Substitutions in a nanobody against a KTSC domain-containing protein

The target is a KTSC domain-containing protein from unclassified Candidatus Omnitrophota: MDMKPVRSRDLALVGYDVATSILEVVFRAGGVYRYQGVPESVYHELMAASSIGTFFQKNIKTQYSFTKVS

The starting binder is a nanobody of 126 residues: QVQLVESGGGSVQAGGSLRLSCAASGNTDSILVMGWFRQAPGKEREGVAALIVIFGDTYYADSVKGRFTVSLDNAKNTVYLQMNSLKPEDTALYYCAADTEKASVDPLRPENYNYWGQGTQVTVSA

The site on the target combines strand residues, including Phe27, Tyr33, Phe66 and Lys68, with a loop running from Lys61 to Ser65. The nanobody meets it with its three binding loops, through Leu32 in CDR1, Ile52, Ile54, Phe55 and Asp57 in CDR2, and Lys102, Ala103 and Val105 in CDR3. Numbering is sequential along each chain and follows no antibody scheme.

Each candidate makes one or more substitutions in the best binder so far, called the parent sequence. All structures and changes in binding described here are computed predictions, and none has been measured.

Is a colleague right to suspect that Val105His binds more poorly than the parent sequence? No, predicted binding is comparable. Like valine, histidine lies against the target's Gln63 and Tyr64 and makes a backbone hydrogen bond to its Ser65. It adds a further hydrogen bond to that serine, but the cost of taking a polar group out of water may cancel the benefit. Valine stays.

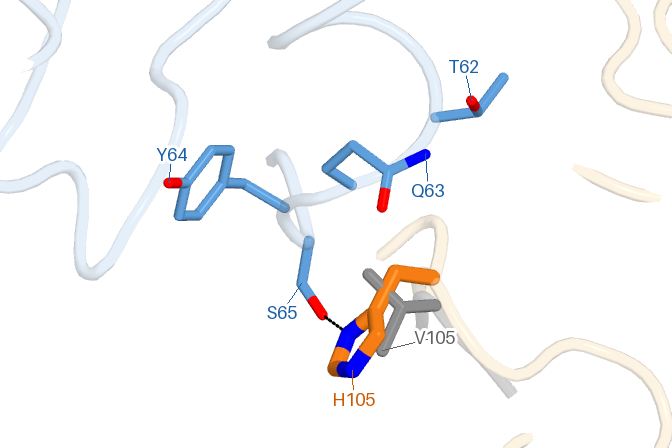
Val105His, with the old side chain in gray, the new one in orange and target residues Thr62, Gln63, Tyr64 and Ser65 in blue. Throughout, dashed lines are the polar contacts of just the one model drawn; only those that persist from model to model count as bonds in the text.

Would Leu32Arg be considered an affinity-maturing change? No, it erodes predicted affinity. Leucine in CDR1 rests against the target's Lys68, whereas the arginine candidate cannot be placed reliably on the target. Bringing a positive charge close to a lysine is a plausible cause.

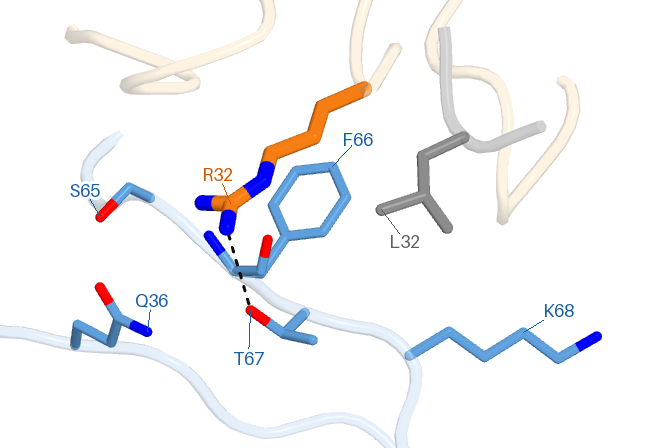
Leu32Arg beside target residues Phe66, Thr67 and Lys68.

Does Ala103Phe reduce the binder's affinity for the target? Yes, affinity is predicted to decrease. This CDR3 alanine sits against the target's Phe66, and their backbones are hydrogen bonded. With phenylalanine the binding arrangement becomes uncertain, suggesting that added hydrophobic bulk alone does not suit the position.

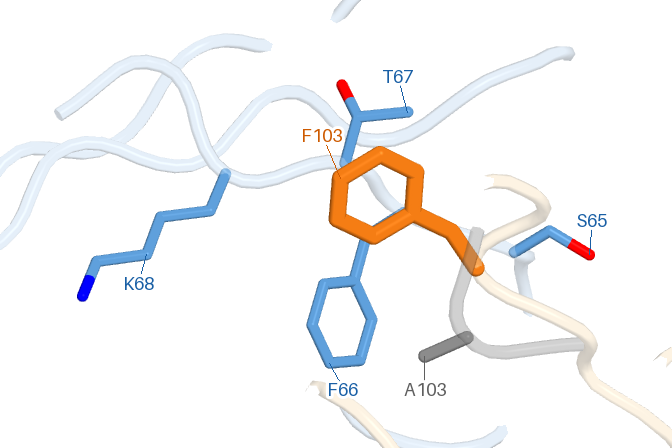
Ala103Phe overlaid on the parent's pose, with target residues Ser65 through Lys68.

Is it true that Ala103Tyr binds more poorly than the parent sequence? No, it is predicted to bind more strongly, and the substitution is carried forward. Tyrosine keeps the packing and backbone hydrogen bond with the target's Phe66. It also reaches the target's Thr62, lying against it and hydrogen bonding to its backbone. This link to the loop appears to outweigh losses elsewhere: binder Ile52 leaves target Phe66, and binder Val105 gives up its backbone hydrogen bond to target Ser65. Since phenylalanine brings no such gain, the hydroxyl probably matters.

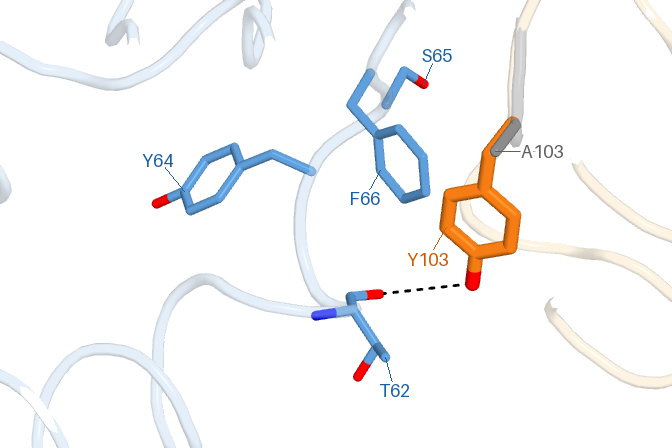
Ala103Tyr with target residues Thr62, Tyr64, Ser65 and Phe66.

Would Ser104Gly mature affinity? No, computed affinity falls steeply. The serine only grazes the target's Ser65, so that contact hardly explains why a well-defined complex is lost. Glycine allows the backbone more freedom and may loosen CDR3 right beside the binder's Tyr103.

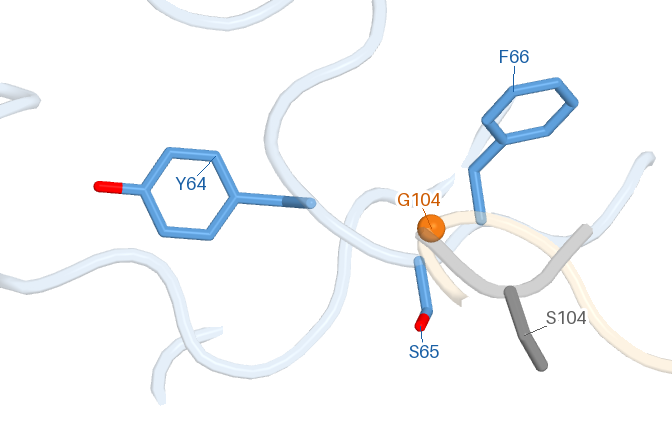
Ser104Gly overlaid on the parent's pose, near target residues Tyr64, Ser65 and Phe66.

Does Tyr103Arg reduce affinity? Yes, a large decrease is predicted, and no dependable binding arrangement emerges. Arginine is long and can donate hydrogen bonds, but its flexible, charged side chain is probably a poor replacement for a ring that fits against the target's Thr62 and Phe66.

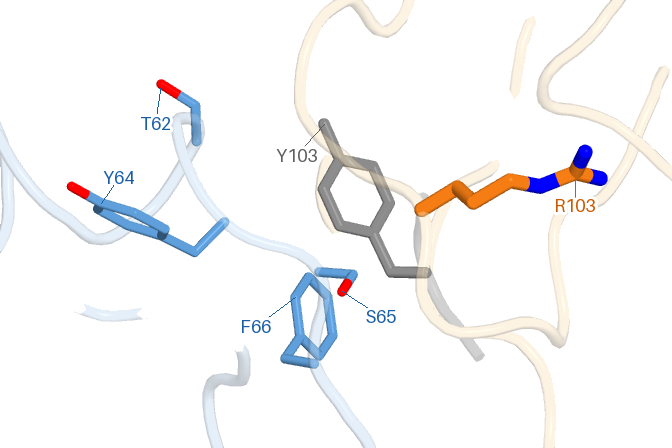
Tyr103Arg with target residues Thr62, Tyr64, Ser65 and Phe66.

A colleague expects Ile54Leu + Tyr103Asn to bind more poorly than the parent sequence; is that so? Yes, modelled binding is far weaker, and the nanobody's placement is unclear. Leucine changes the branching of a side chain that touches the target's Tyr33, while asparagine lacks the ring and reach that tyrosine brings to the target's Thr62 and Phe66. Either substitution, or both, could be responsible.

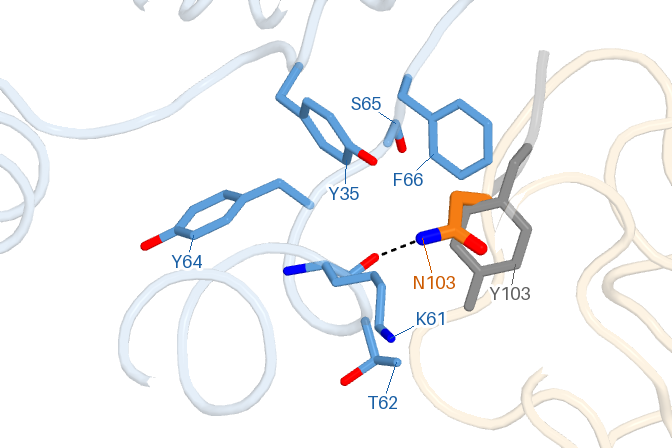
Tyr103Asn among target residues including Tyr35, Lys61, Thr62 and Phe66.

Would Phe55Trp count as affinity maturation? No, it lowers predicted affinity. This CDR2 phenylalanine nestles against the target's Phe27, Lys61 and Phe66, where aromatic rings and the hydrocarbon part of a lysine can offer a nonpolar surface. Tryptophan keeps those partners and adds the target's Phe56, so the contacts alone do not explain the decline. The larger ring may fit with some strain.

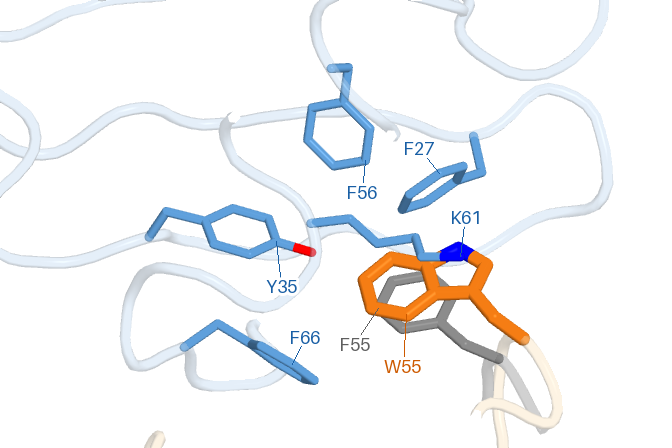
Phe55Trp with target residues Phe27, Tyr35, Phe56, Lys61 and Phe66.

Does Tyr59His weaken the binder's hold on the target? No, predicted affinity is steady. This CDR2 tyrosine only brushes the target's Thr62, and histidine makes no lasting contact, so little seems to be at stake. The parent sequence keeps tyrosine.

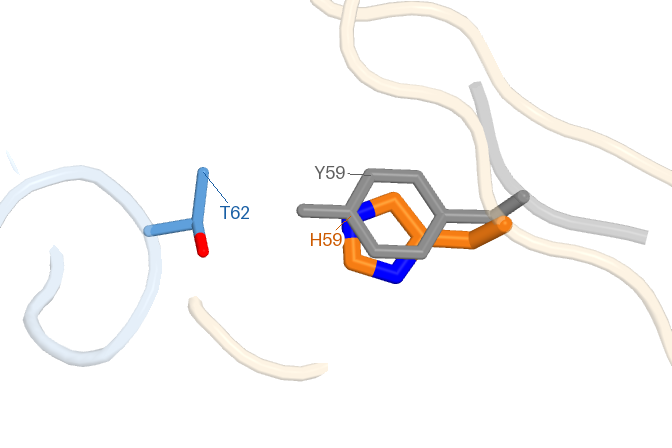
Tyr59His near target residue Thr62.

Is it fair to expect poorer binding from Leu32Ile? No, computed binding is about the same. The side chain trades contact with the target's Lys68 for contact with its Phe66, and binder Val105 regains its backbone hydrogen bond to target Ser65. A similar hydrophobic residue appears acceptable here but offers no clear advantage, so leucine remains.

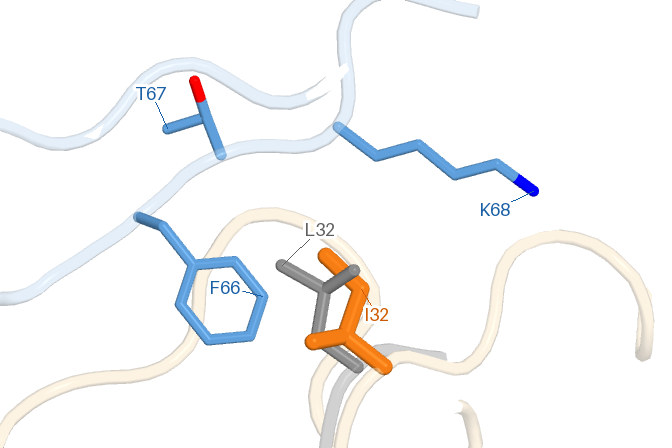
Leu32Ile beside target residues Phe66, Thr67 and Lys68.

Is Phe55Leu an affinity-maturing substitution? No, it severely erodes predicted affinity and leaves the complex poorly defined. Leucine is hydrophobic too, but it is smaller and has no flat ring to set against the target's Phe27, Lys61 and Phe66. Together with the tryptophan result, this suggests a patch that selects for size and shape.

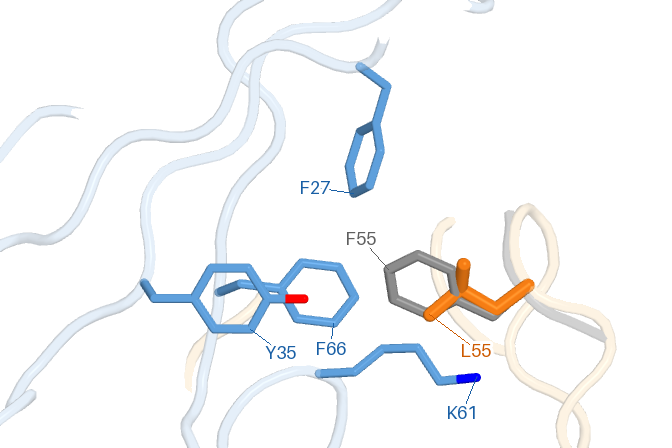
Phe55Leu overlaid on the parent's pose, with target residues Phe27, Tyr35, Lys61 and Phe66.

Does Ile54Trp + Tyr103Ile reduce affinity? Yes, modelled affinity drops sharply, with no trustworthy arrangement to inspect. Tryptophan may crowd the target's Tyr33, and an isoleucine side chain cannot reproduce tyrosine's hydrogen bond to the backbone of target Thr62. Their separate effects are unknown.

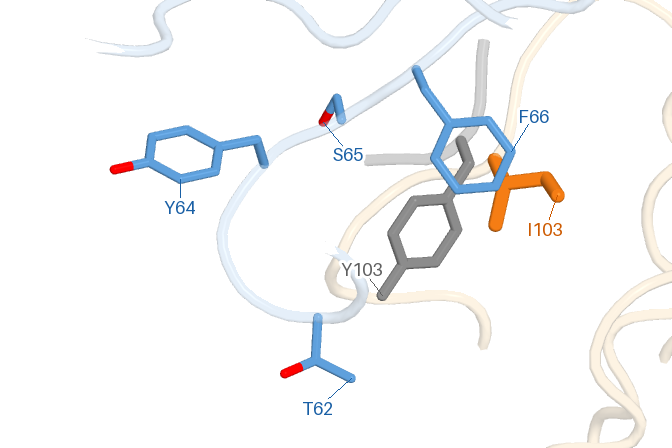
Tyr103Ile with target residues Thr62, Tyr64, Ser65 and Phe66.

Would a colleague be right that Tyr103Phe + Asn112Gly binds more poorly than the parent sequence? Yes, predicted binding is much weaker, and the binder finds no convincing position. Phenylalanine keeps the ring but drops the hydroxyl that probably bonds to the target's Thr62, echoing the earlier phenylalanine result. The binder's Asn112 has no regular target contact, but glycine there could unsettle CDR3, so the hydroxyl cannot take all the blame with certainty.

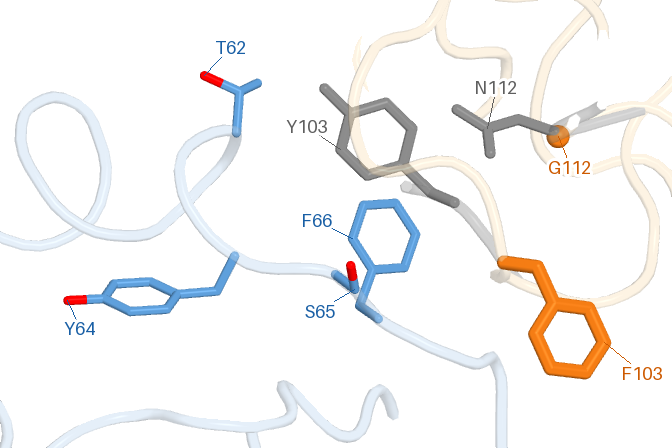
Tyr103Phe + Asn112Gly overlaid on the parent's pose, with target residues Thr62, Tyr64, Ser65 and Phe66.

Would Tyr103Trp be considered affinity-maturing? No, it brings a large predicted loss and an uncertain complex. Tryptophan is aromatic and can donate a hydrogen bond, but it is wider and its donor points elsewhere. It probably cannot span the target's Phe66 and Thr62 as tyrosine does.

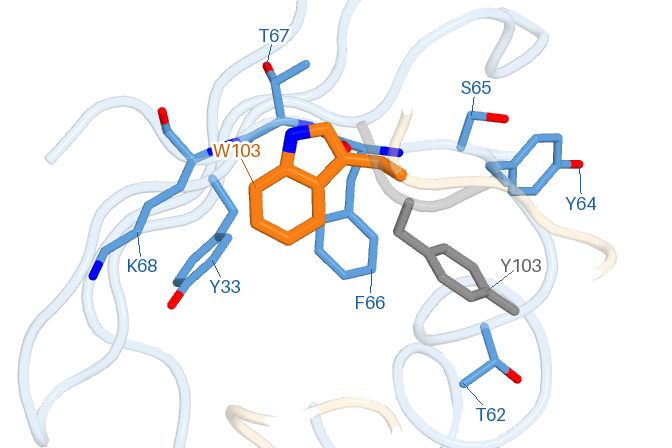
Tyr103Trp overlaid on the parent's pose, among target residues including Tyr33, Thr62 and Phe66.

Does Ile52Leu + Ser104Asp lower affinity? Yes, computed affinity decreases greatly, and the new contacts cannot be assigned. In the parent sequence, Ile52 leans on the target's Thr62 and Ser104 skims its Ser65. Altered branching in CDR2 or a new charge beside the binder's Tyr103 could disturb the fit, but this pair does not reveal which.

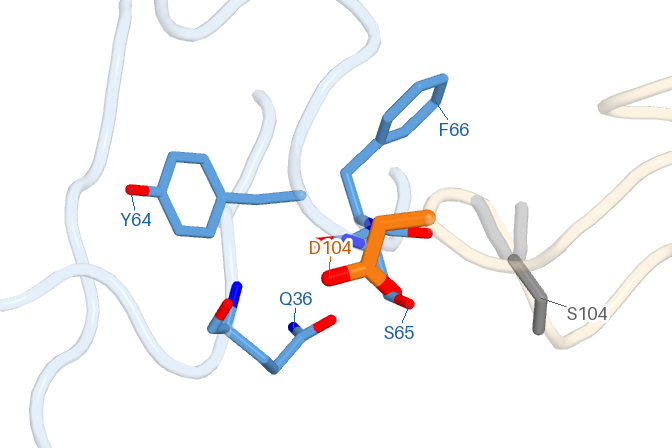
Ser104Asp overlaid on the parent's pose, with target residues Gln36, Tyr64, Ser65 and Phe66.

Is it true that Asp106Lys binds more poorly than the parent sequence? No, it is predicted to bind more strongly, and it joins Ala103Tyr in the parent sequence. Neither aspartate nor lysine at this CDR3 position stays in touch with the target, so direct contacts do not explain the gain. Reversing the charge might alter the loop's preferred shape or its longer-range electrostatics.

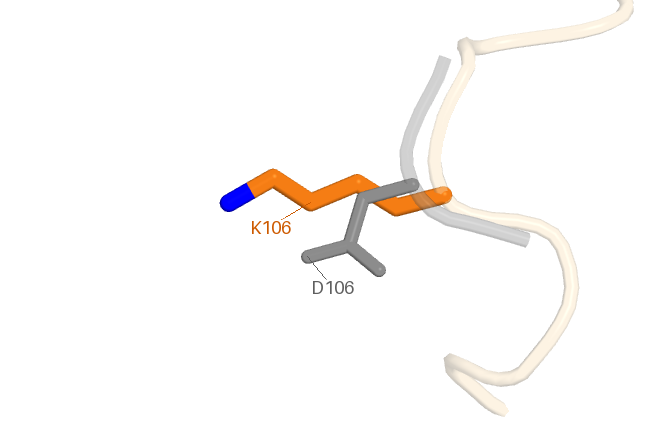
Asp106Lys, with no target residue near enough to be drawn.

Would Val53Pro + Asp99Asn mature affinity? Yes, predicted affinity rises, and both substitutions are carried forward. Neither position holds a target contact before or after. Some of the parent's contacts even disappear: the backbone hydrogen bond from binder Asp29 to target Lys68, and the packing of binder Ile54 and Lys102 against target Phe27 and Ser65, respectively. The benefit is presumably indirect. Proline may stiffen CDR2 and asparagine removes a charge from CDR3, but neither can be credited alone.

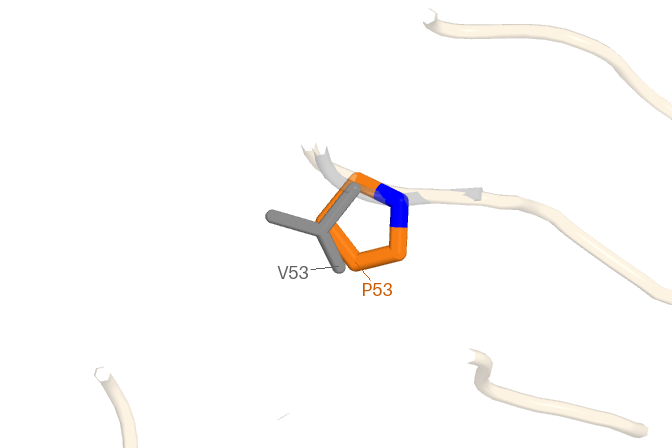
Val53Pro, with no target residue within drawing range.

Does Leu32Arg + Phe55Trp reduce affinity? Yes, predicted affinity falls a long way, and no reliable complex results. The binder's Leu32 now shares the target's Phe66 with binder Phe55, so the pair would bring charge and extra bulk to the same nonpolar patch. Each substitution is also unfavorable alone in an earlier parent.

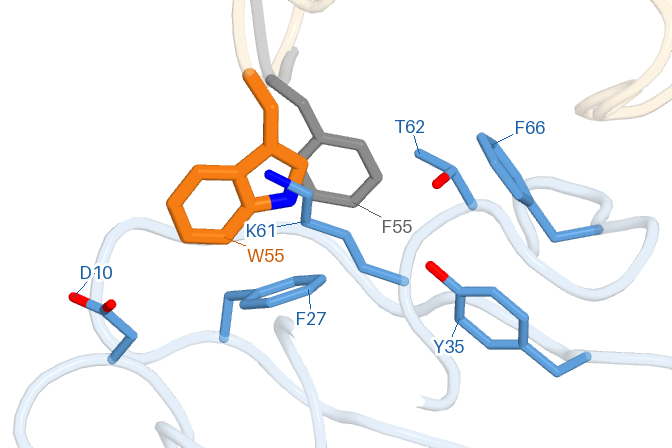
Phe55Trp overlaid on the parent's pose, among target residues including Phe27, Lys61 and Phe66.

Is a colleague right to think that Ile54Trp + Phe55Glu binds more poorly than the parent sequence? Yes, modelled binding is far weaker, with the binder's position unresolved. Glutamate replaces a ring facing the target's Phe27 and Phe66 with a charge that is costly to bury, even with target Lys61 nearby. Tryptophan may also be too large beside the target's Tyr33, and the two effects cannot be separated.

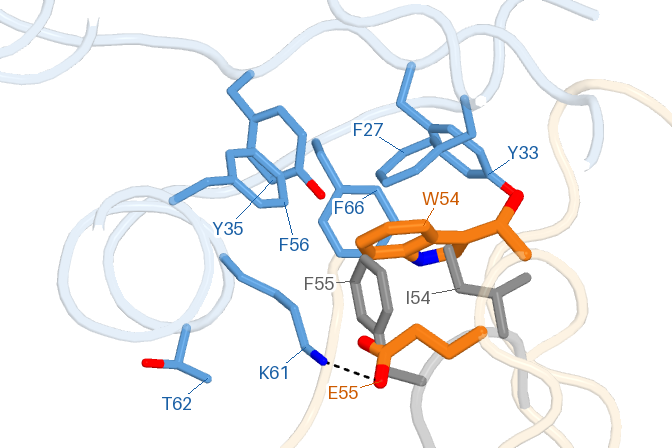
Ile54Trp + Phe55Glu among target residues including Phe27, Tyr33, Lys61 and Phe66.

The best design overall carries Val53Pro + Asp99Asn + Ala103Tyr + Asp106Lys. It is predicted to bind far better than the starting nanobody, and its interface is modelled with confidence.

Its sequence is: QVQLVESGGGSVQAGGSLRLSCAASGNTDSILVMGWFRQAPGKEREGVAALIPIFGDTYYADSVKGRFTVSLDNAKNTVYLQMNSLKPEDTALYYCAANTEKYSVKPLRPENYNYWGQGTQVTVSA

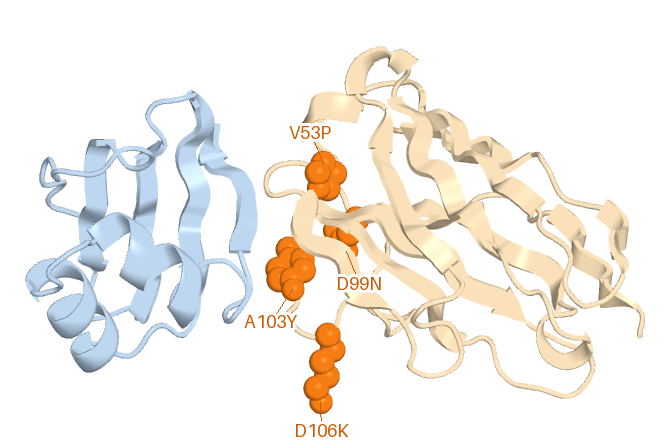
The final complex, with the target in pale blue, the binder in pale orange and the side chains that differ from the start as orange spheres.

The predictions favor a binder that gathers around the target's Phe66 with two particular aromatic residues. Binder position 55 calls for phenylalanine, set against target Phe27, Lys61 and Phe66. Position 103 calls for tyrosine, which lies against target Thr62 and Phe66 and bonds backbone to backbone with the latter. Its hydrogen bond to target Thr62 is not a steady feature of the final complex, so that bond may be only part of its advantage.

Around these, the favored binder has medium-sized hydrophobic side chains: Leu32 on target Phe66, Ile54 on target Tyr33 and Val105 on target Tyr64. Isoleucine at 32 and histidine at 105 or 59 are tolerated in the parents where they are tried. Binder Asp57 forms a salt bridge with target Lys61 and touches Thr62, while binder Lys102 rests on target Thr67, though no candidate tests either. Away from direct contact, the predictions favor Lys106 and the pairing of Pro53 with Asn99 in the binder.

They argue against arginine at binder position 32, glycine at 104 and every tested replacement for Phe55 or Tyr103, including close chemical relatives. At this site, a precise fit appears to count for more than extra bulk or extra contacts.